Biochemist: The target is a Spy/CpxP family protein refolding chaperone from Cyanophyceae.

Target sequence: MRNAWIWIPILPLYLGSLGEPVMGQPRPLRMMDLRRPFARNLRELNLSDEQLRQLQQIRHRKQEELLDRILEWRAARRQLRELLVSDAPESEVAAQFQRVQQLSQEVNAKRFEAVLEMRQVLSSEQRQHLLKILEEAAPF

Starting binder sequence: MLSGEEREDERYERYVGPPVRQALYLLALAELQAVQAEAAARGGATPEEEERMRLAREMIAKIDRIDP

Predicted complex (target, then binder):
Amino acid sequence: MRNAWIWIPILPLYLGSLGEPVMGQPRPLRMMDLRRPFARNLRELNLSDEQLRQLQQIRHRKQEELLDRILEWRAARRQLRELLVSDAPESEVAAQFQRVQQLSQEVNAKRFEAVLEMRQVLSSEQRQHLLKILEEAAPF
Amino acid sequence: MLSGEEREDERYERYVGPPVRQALYLLALAELQAVQAEAAARGGATPEEEERMRLAREMIAKIDRIDP
Repeated sequence: MRNAWIWIPILPLYLGSLGEPVMGQPRPLRMMDLRRPFARNLRELNLSDEQLRQLQQIRHRKQEELLDRILEWRAARRQLRELLVSDAPESEVAAQFQRVQQLSQEVNAKRFEAVLEMRQVLSSEQRQHLLKILEEAAPF
Repeated sequence: MLSGEEREDERYERYVGPPVRQALYLLALAELQAVQAEAAARGGATPEEEERMRLAREMIAKIDRIDP
């Protein structure tokens, strides 16, 4: 039972994240200041300039590959929210949910490819150090 | 006016931060899916599982705000 129907009991939890104010005002730019604490901890990896250049190339390439798919994913999520508050038939809501799930899987697969490319740039010792940093950042 | 440390922080945020946060995002998704599957199989989440799910959702939300 590993098809899309196994996720139906999880739909309310997924939609809880969709309840964020996406149709409201733009988010304040102040939230971007949270990025520096992660960057400071990551300096402990002591990456070389060549490693940083390689990561720059990976980031730029992956952003270009993902842009259209992310925009589609966000549009599909907006449409699902609209359908949920409408009188649309359940079959139409379910089809849109499957569309959102498919796009999410594609985006996450591409993000995972980027993680694997970063893994190849890091040395084994750097990967072990990164794990310690991640364990401290992710209390779960 | 950027110090040497501030310039290096910006380089790491620009080139290392995003893929590391993507890894955290994927780990949080995997944690959420694993806990949800365990709870569904048992017919309910324990308080410990509810906390694990809360922490995973919090990480996902934080990263979504940082890396749109």

Structural biologist: All the structures and binding outcomes here are computer predictions, not measurements.

Biochemist: How does Y15F in the binder affect the favourability of binding?

Structural biologist: It drops sharply in the prediction. Y15, in the first helix, rests against target Q56, whereas the mutant has no reliable binding pose. Phenylalanine lacks only the hydroxyl, so a polar ring tip may matter here, though no hydrogen bond shows why.

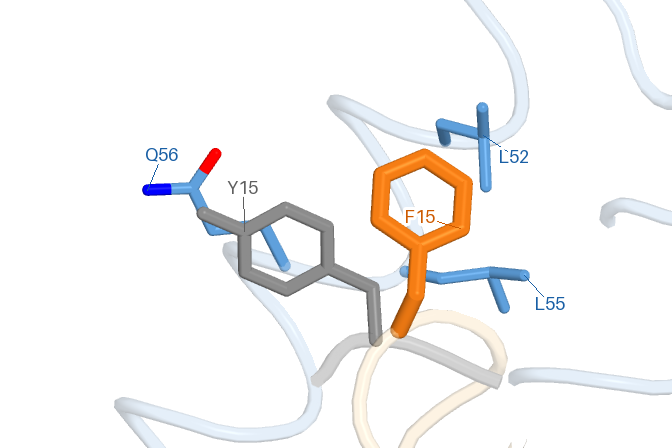
Y15F overlaid on the earlier pose by target L52, L55 and Q56, with the old side chain gray, the new one orange and target residues blue. Only one of the repeated predictions is pictured each time, with dashes for its possible hydrogen bonds; the text goes by what most predictions agree on, which may be fewer bonds.

Biochemist: Weaker or stronger: the binder with K62M?

Structural biologist: Much weaker, as modelled, with no dependable pose. Binder K62, in the second helix, has no consistent target contact to lose, so the contacts leave this unexplained.

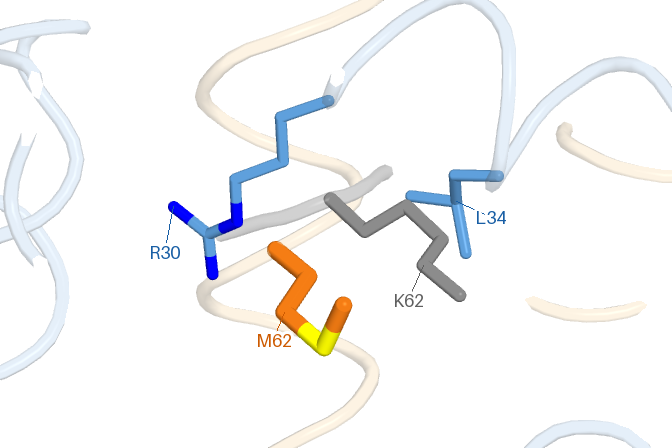
K62M beside target R30 and L34.

Biochemist: How would you rate L55E as a modification?

Structural biologist: Very harmful to predicted binding. Binder L55, in the second helix, lies against target F140, and with glutamate the complex becomes uncertain. A carboxylate is costly to strip of water and probably a poor partner for that hydrophobic ring.

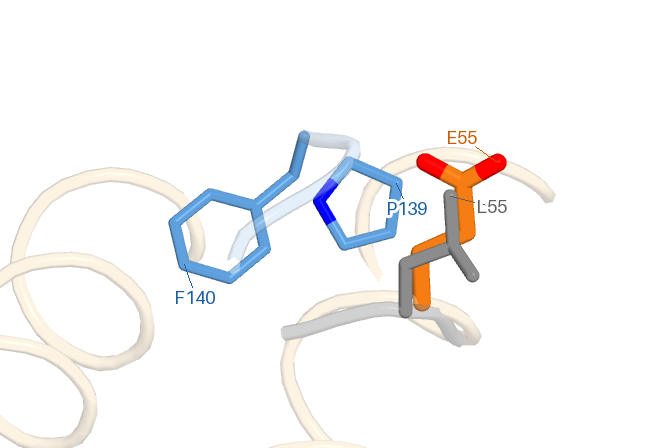
L55E overlaid on the earlier pose near target P139 and F140.

Biochemist: Does M59T make it a weaker binder?

Structural biologist: Yes, far weaker by prediction. One turn further along, binder M59 nestles against target A138 and F140. The mutant finds no convincing placement, perhaps because short, branched threonine cannot match methionine's flexible, nonpolar reach.

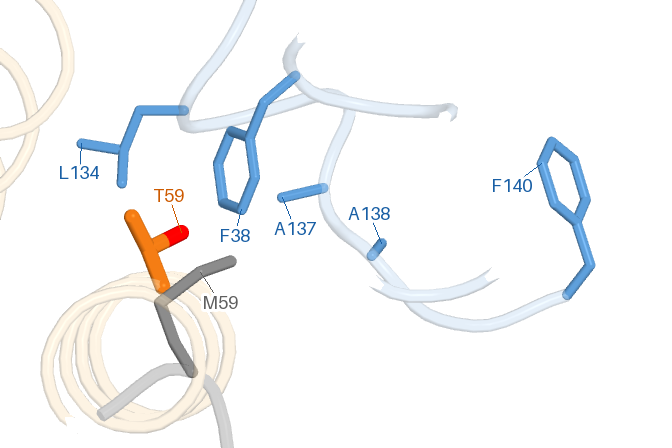
M59T near target L134, A137, A138 and F140.

Biochemist: What does Y12E do to the favourability of binding?

Structural biologist: The computed favourability falls steeply. Binder Y12, in the first helix, fits against target L42, R43 and L47 and hydrogen-bonds to the L47 backbone. Glutamate gives no trustworthy pose. It might pair with an arginine, but presumably cannot replace a broad ring against two leucines.

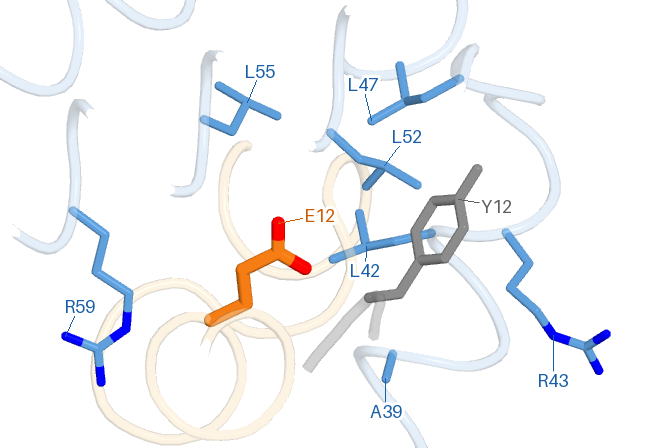
Y12E overlaid on the earlier pose among target L42, R43 and L47.

Biochemist: And with Y12L, weaker or stronger?

Structural biologist: Far weaker in the model, again without a settled pose. Hydrophobicity alone is apparently not enough. Together, the two mutants suggest that the site favours tyrosine's combination of a flat ring and a hydrogen-bonding hydroxyl.

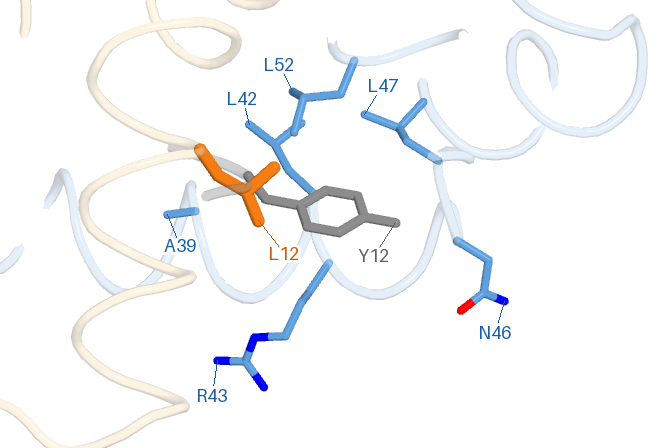
Y12L among target L42, R43, L47 and L52.

Biochemist: What is your rating of D9Q?

Structural biologist: Strongly detrimental, the prediction says. Binder D9, in the first helix, forms salt bridges with target R40 and R43, while the mutant cannot be placed with confidence. Glutamine is longer and neutral, and those two arginines probably need a negative charge.

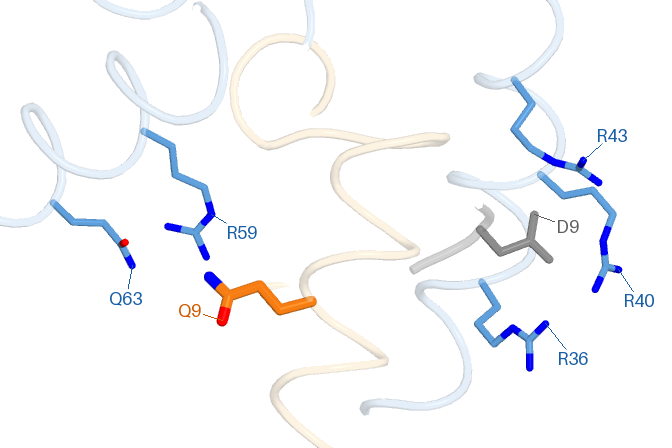
D9Q overlaid on the earlier pose near target R36, R40 and R43.

Biochemist: I wonder whether D67S weakens binding.

Structural biologist: It is expected to, considerably. D67, in the binder's C-terminal tail, makes a salt bridge with target R35. Serine leaves the pose in doubt, plausibly because a small neutral side chain cannot keep that tether.

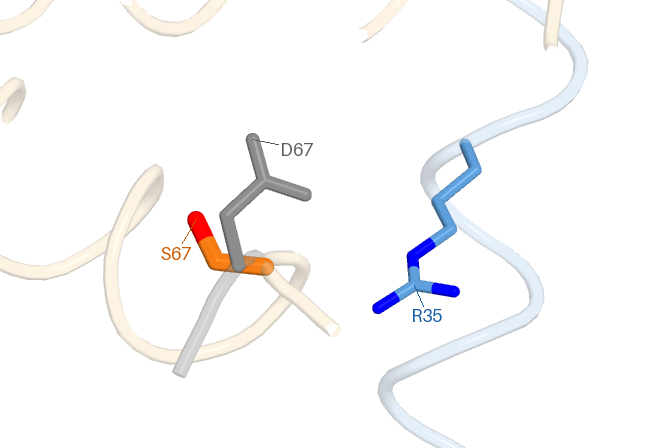
D67S overlaid on the earlier pose beside target R35.

Biochemist: How is binding affected by R65G?

Structural biologist: It becomes much less favourable in the model. Binder R65, late in the second helix, leans on target M31, and the mutant has no clear docking position. Glycine removes the side chain and tends to loosen helices, so either effect could be responsible.

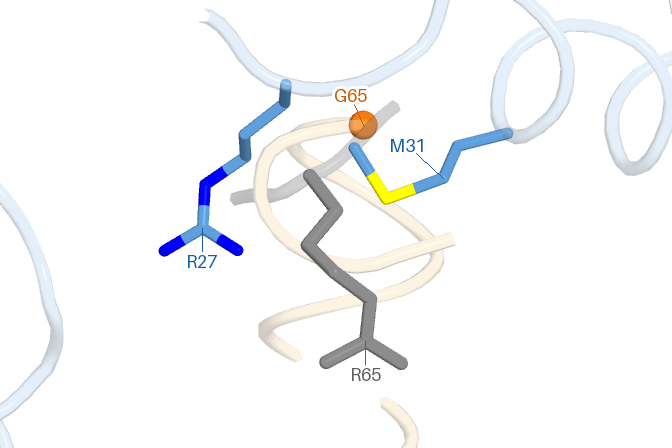
R65G overlaid on the earlier pose near target R27 and M31.

Biochemist: Is the binder with R11E weaker or stronger?

Structural biologist: Predicted to be much weaker. Binder R11, in the first helix, pairs with target D49 in a salt bridge. Glutamate yields no reliable complex, likely because reversing the charge turns attraction into repulsion.

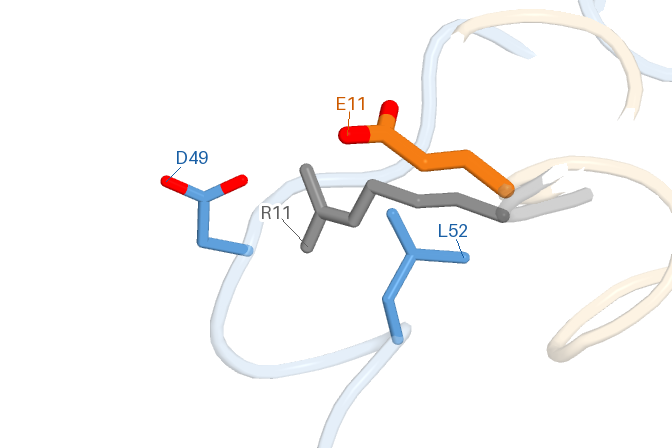
R11E overlaid on the earlier pose near target D49 and L52.

Biochemist: Rate L26W for me.

Structural biologist: Most likely very harmful to modelled binding. Binder L26, in the first helix, touches target N108 and F112, but no credible pose emerges with tryptophan. The rigid double ring may be too bulky for that spot. The starting design remains the running best.

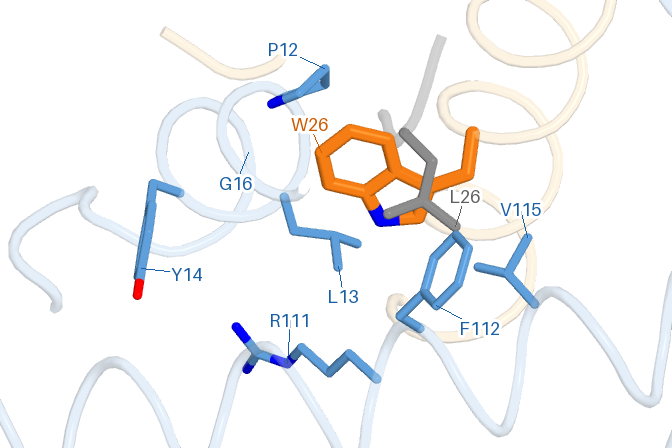
L26W near target L13, R111, F112 and V115.

Biochemist: Would G4P make this a weaker binder?

Structural biologist: No, a far stronger one, as predicted. Neither glycine nor proline at binder position 4 contacts the target consistently, but the pose shifts. Binder Y15 gains contact with target R59, while binder R21 leaves target F38 and hydrogen-bonds to the backbone of target L34. Proline restricts the backbone and often suits the start of a helix, so it may steady the first helix, an indirect effect I can only infer. This mutant becomes the running best.

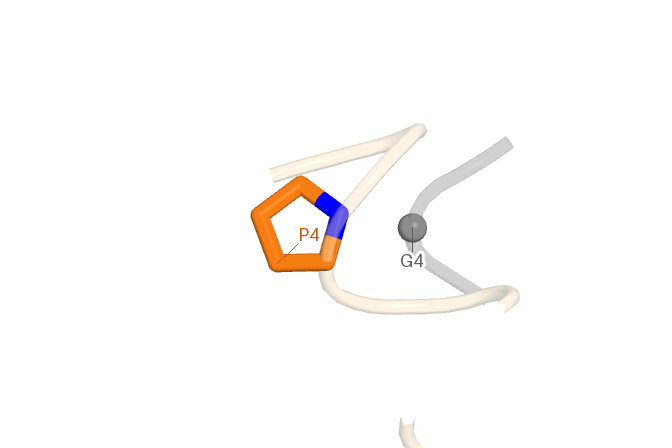
G4P, with no target residue close enough to be drawn.

Biochemist: With G4P carried forward, how does E38R affect binding?

Structural biologist: Predicted favourability goes down a long way, and the pose becomes unreliable. Binder E38, in the first helix, has no lasting target contact, so the interface offers no direct explanation. Added positive charge might be unwelcome near an arginine-rich target, but that is speculation.

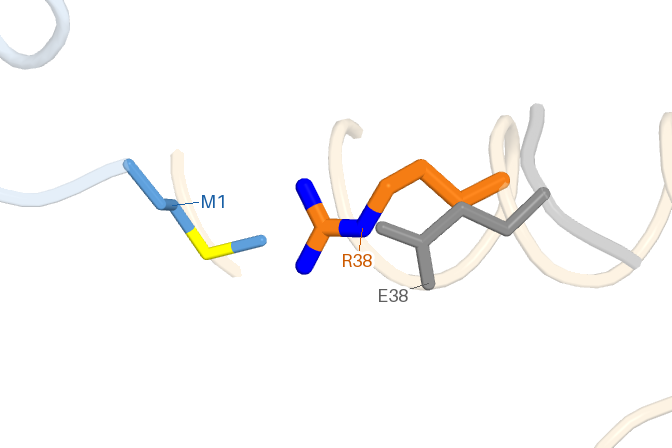
E38R overlaid on the earlier pose near target M1.

Biochemist: Weaker or stronger with R14S?

Structural biologist: Much weaker, by the calculation, with no well-defined pose. Binder R14, in the first helix, hydrogen-bonds through its backbone to target R59. Serine keeps that backbone, so the contact alone does not explain the loss. Its lower helix propensity may contribute.

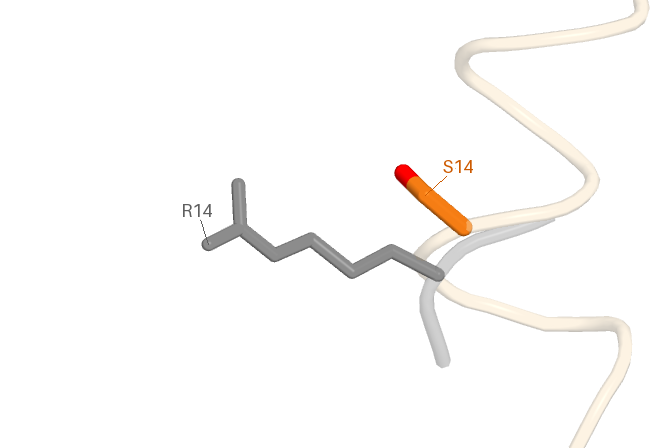
R14S, with no target residue near enough to be shown.

Biochemist: How do you rate E5T?

Structural biologist: Most likely neutral, since predicted binding is about the same. In the running best, E5, early in the first helix, forms a salt bridge with target R43, which threonine only grazes. That bridge seems dispensable, perhaps because binder D9 can also pair with R43. The mutation is not kept.

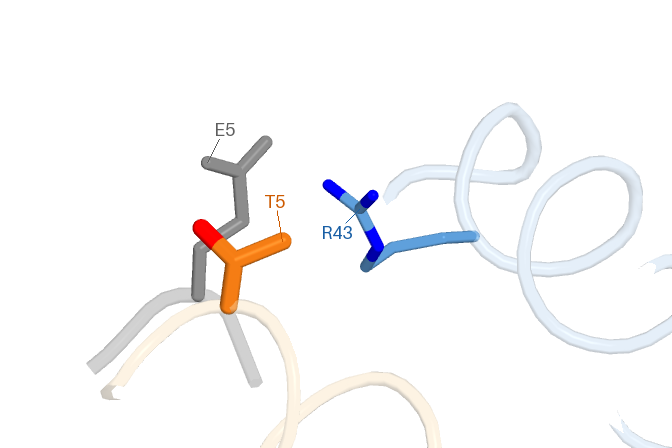
E5T beside target R43.

Biochemist: Can you tell me whether Y15W gives a weaker binder?

Structural biologist: Yes, markedly weaker in the prediction. Binder Y15 now lies against target L55, Q56 and R59, and tryptophan leaves no dependable pose. With phenylalanine also faring badly earlier, aromatic character seems insufficient. Tyrosine's particular shape and hydroxyl may both count.

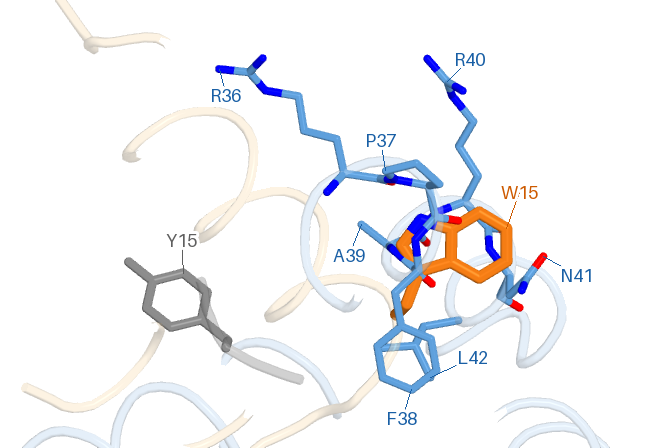
Y15W overlaid on the earlier pose near target F38, A39, R40 and L42.

Biochemist: What happens to the favourability of binding with K62I?

Structural biologist: It falls a great deal, as computed. In the running best, binder K62 hydrogen-bonds to the backbone of target M32 and touches target L34, while isoleucine holds no stable contact. Binder Y12 also loses target L52, binder Y15 loses target R59, and binder R21 loses its bond to target L34. A salt bridge gained between binder D67 and target R35 does not compensate. Both methionine and isoleucine lack lysine's charged amine, which may be what matters, although the starting pose shows no partner for it.

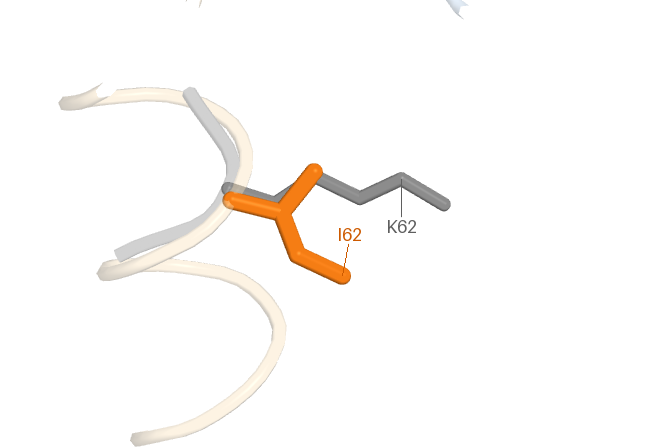
K62I, with the old binder overlaid on the new pose and no target residue close enough to be drawn.

Biochemist: Weaker or stronger: the binder with P18W?

Structural biologist: Stronger, according to the prediction. Binder P18, in the first helix, only brushes target R59, whereas tryptophan lies against target R59, K62, Q63 and A114. Binder R14 also gains packing against target R59, and binder V16 against target L55, although binder R21 loses its hydrogen bond to target L34. The broad ring probably fills unused space along the nonpolar stems of those long side chains, and removing a mid-helix proline may help too. This mutation is kept.

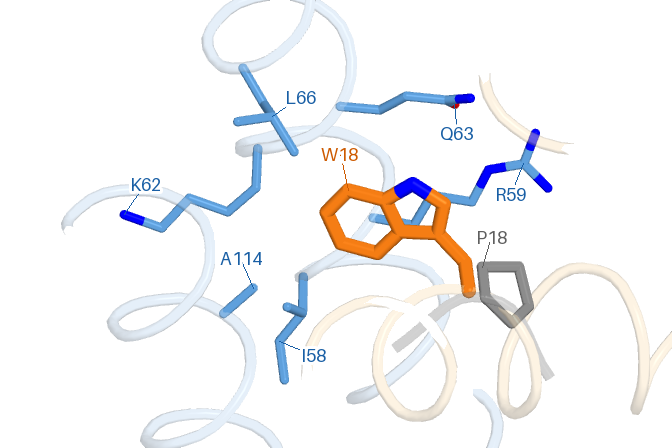
P18W among target R59, K62, Q63 and A114.

Biochemist: Which design is best overall?

Structural biologist: G4P/P18W, which has a confidently modelled interface and is predicted to bind far better than the starting design.

Final binder sequence: MLSPEEREDERYERYVGWPVRQALYLLALAELQAVQAEAAARGGATPEEEERMRLAREMIAKIDRIDP

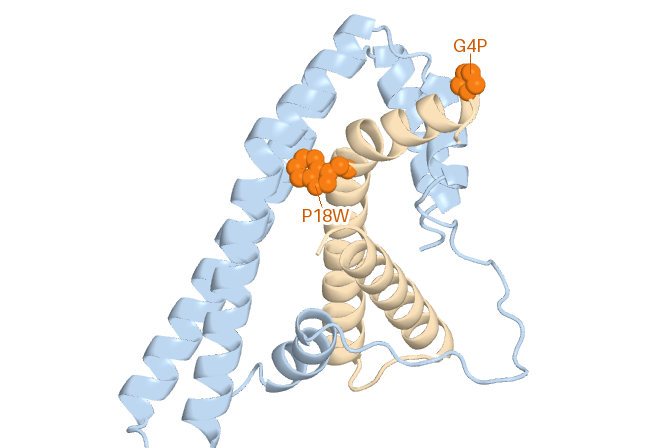
The whole final complex, with the target pale blue, the binder pale orange and the side chains changed from the start as orange spheres.

Biochemist: So what does this target want from a binder?

Structural biologist: The predictions favour a first helix that carries most of the interface on aromatic and nonpolar side chains. They favour tyrosine at binder position 12, against target L42, R43, L47 and L52, tyrosine at 15, against target Q56, and tryptophan at 18, by target R59, K62 and Q63. Position 26 prefers leucine to tryptophan beside target F112. Binder V16, P19, V20, A23 and L24 extend the nonpolar face across target residues including F38, L42, V115, M118 and L134, though no mutant probes them.

On the binder's second helix, the predictions favour hydrophobic L55 and M59, which end up against target M31, with M59 also reaching A138 and F140. Lysine suits binder position 62, where it finally hydrogen-bonds to the backbone of target M31. Elsewhere, they favour an acid at binder position 9, facing target R40 and R43, and proline at 4, away from the interface, while the acid at 5 looks optional.

They argue against putting charged or small polar residues on the nonpolar contacts, swapping either of those tyrosines, or neutralising binder D9. They also favour leaving binder R11, R14, E38, R65 and D67 alone. Of those, only R14 has a steady target contact in the final model, so a residue without one is not necessarily free to change.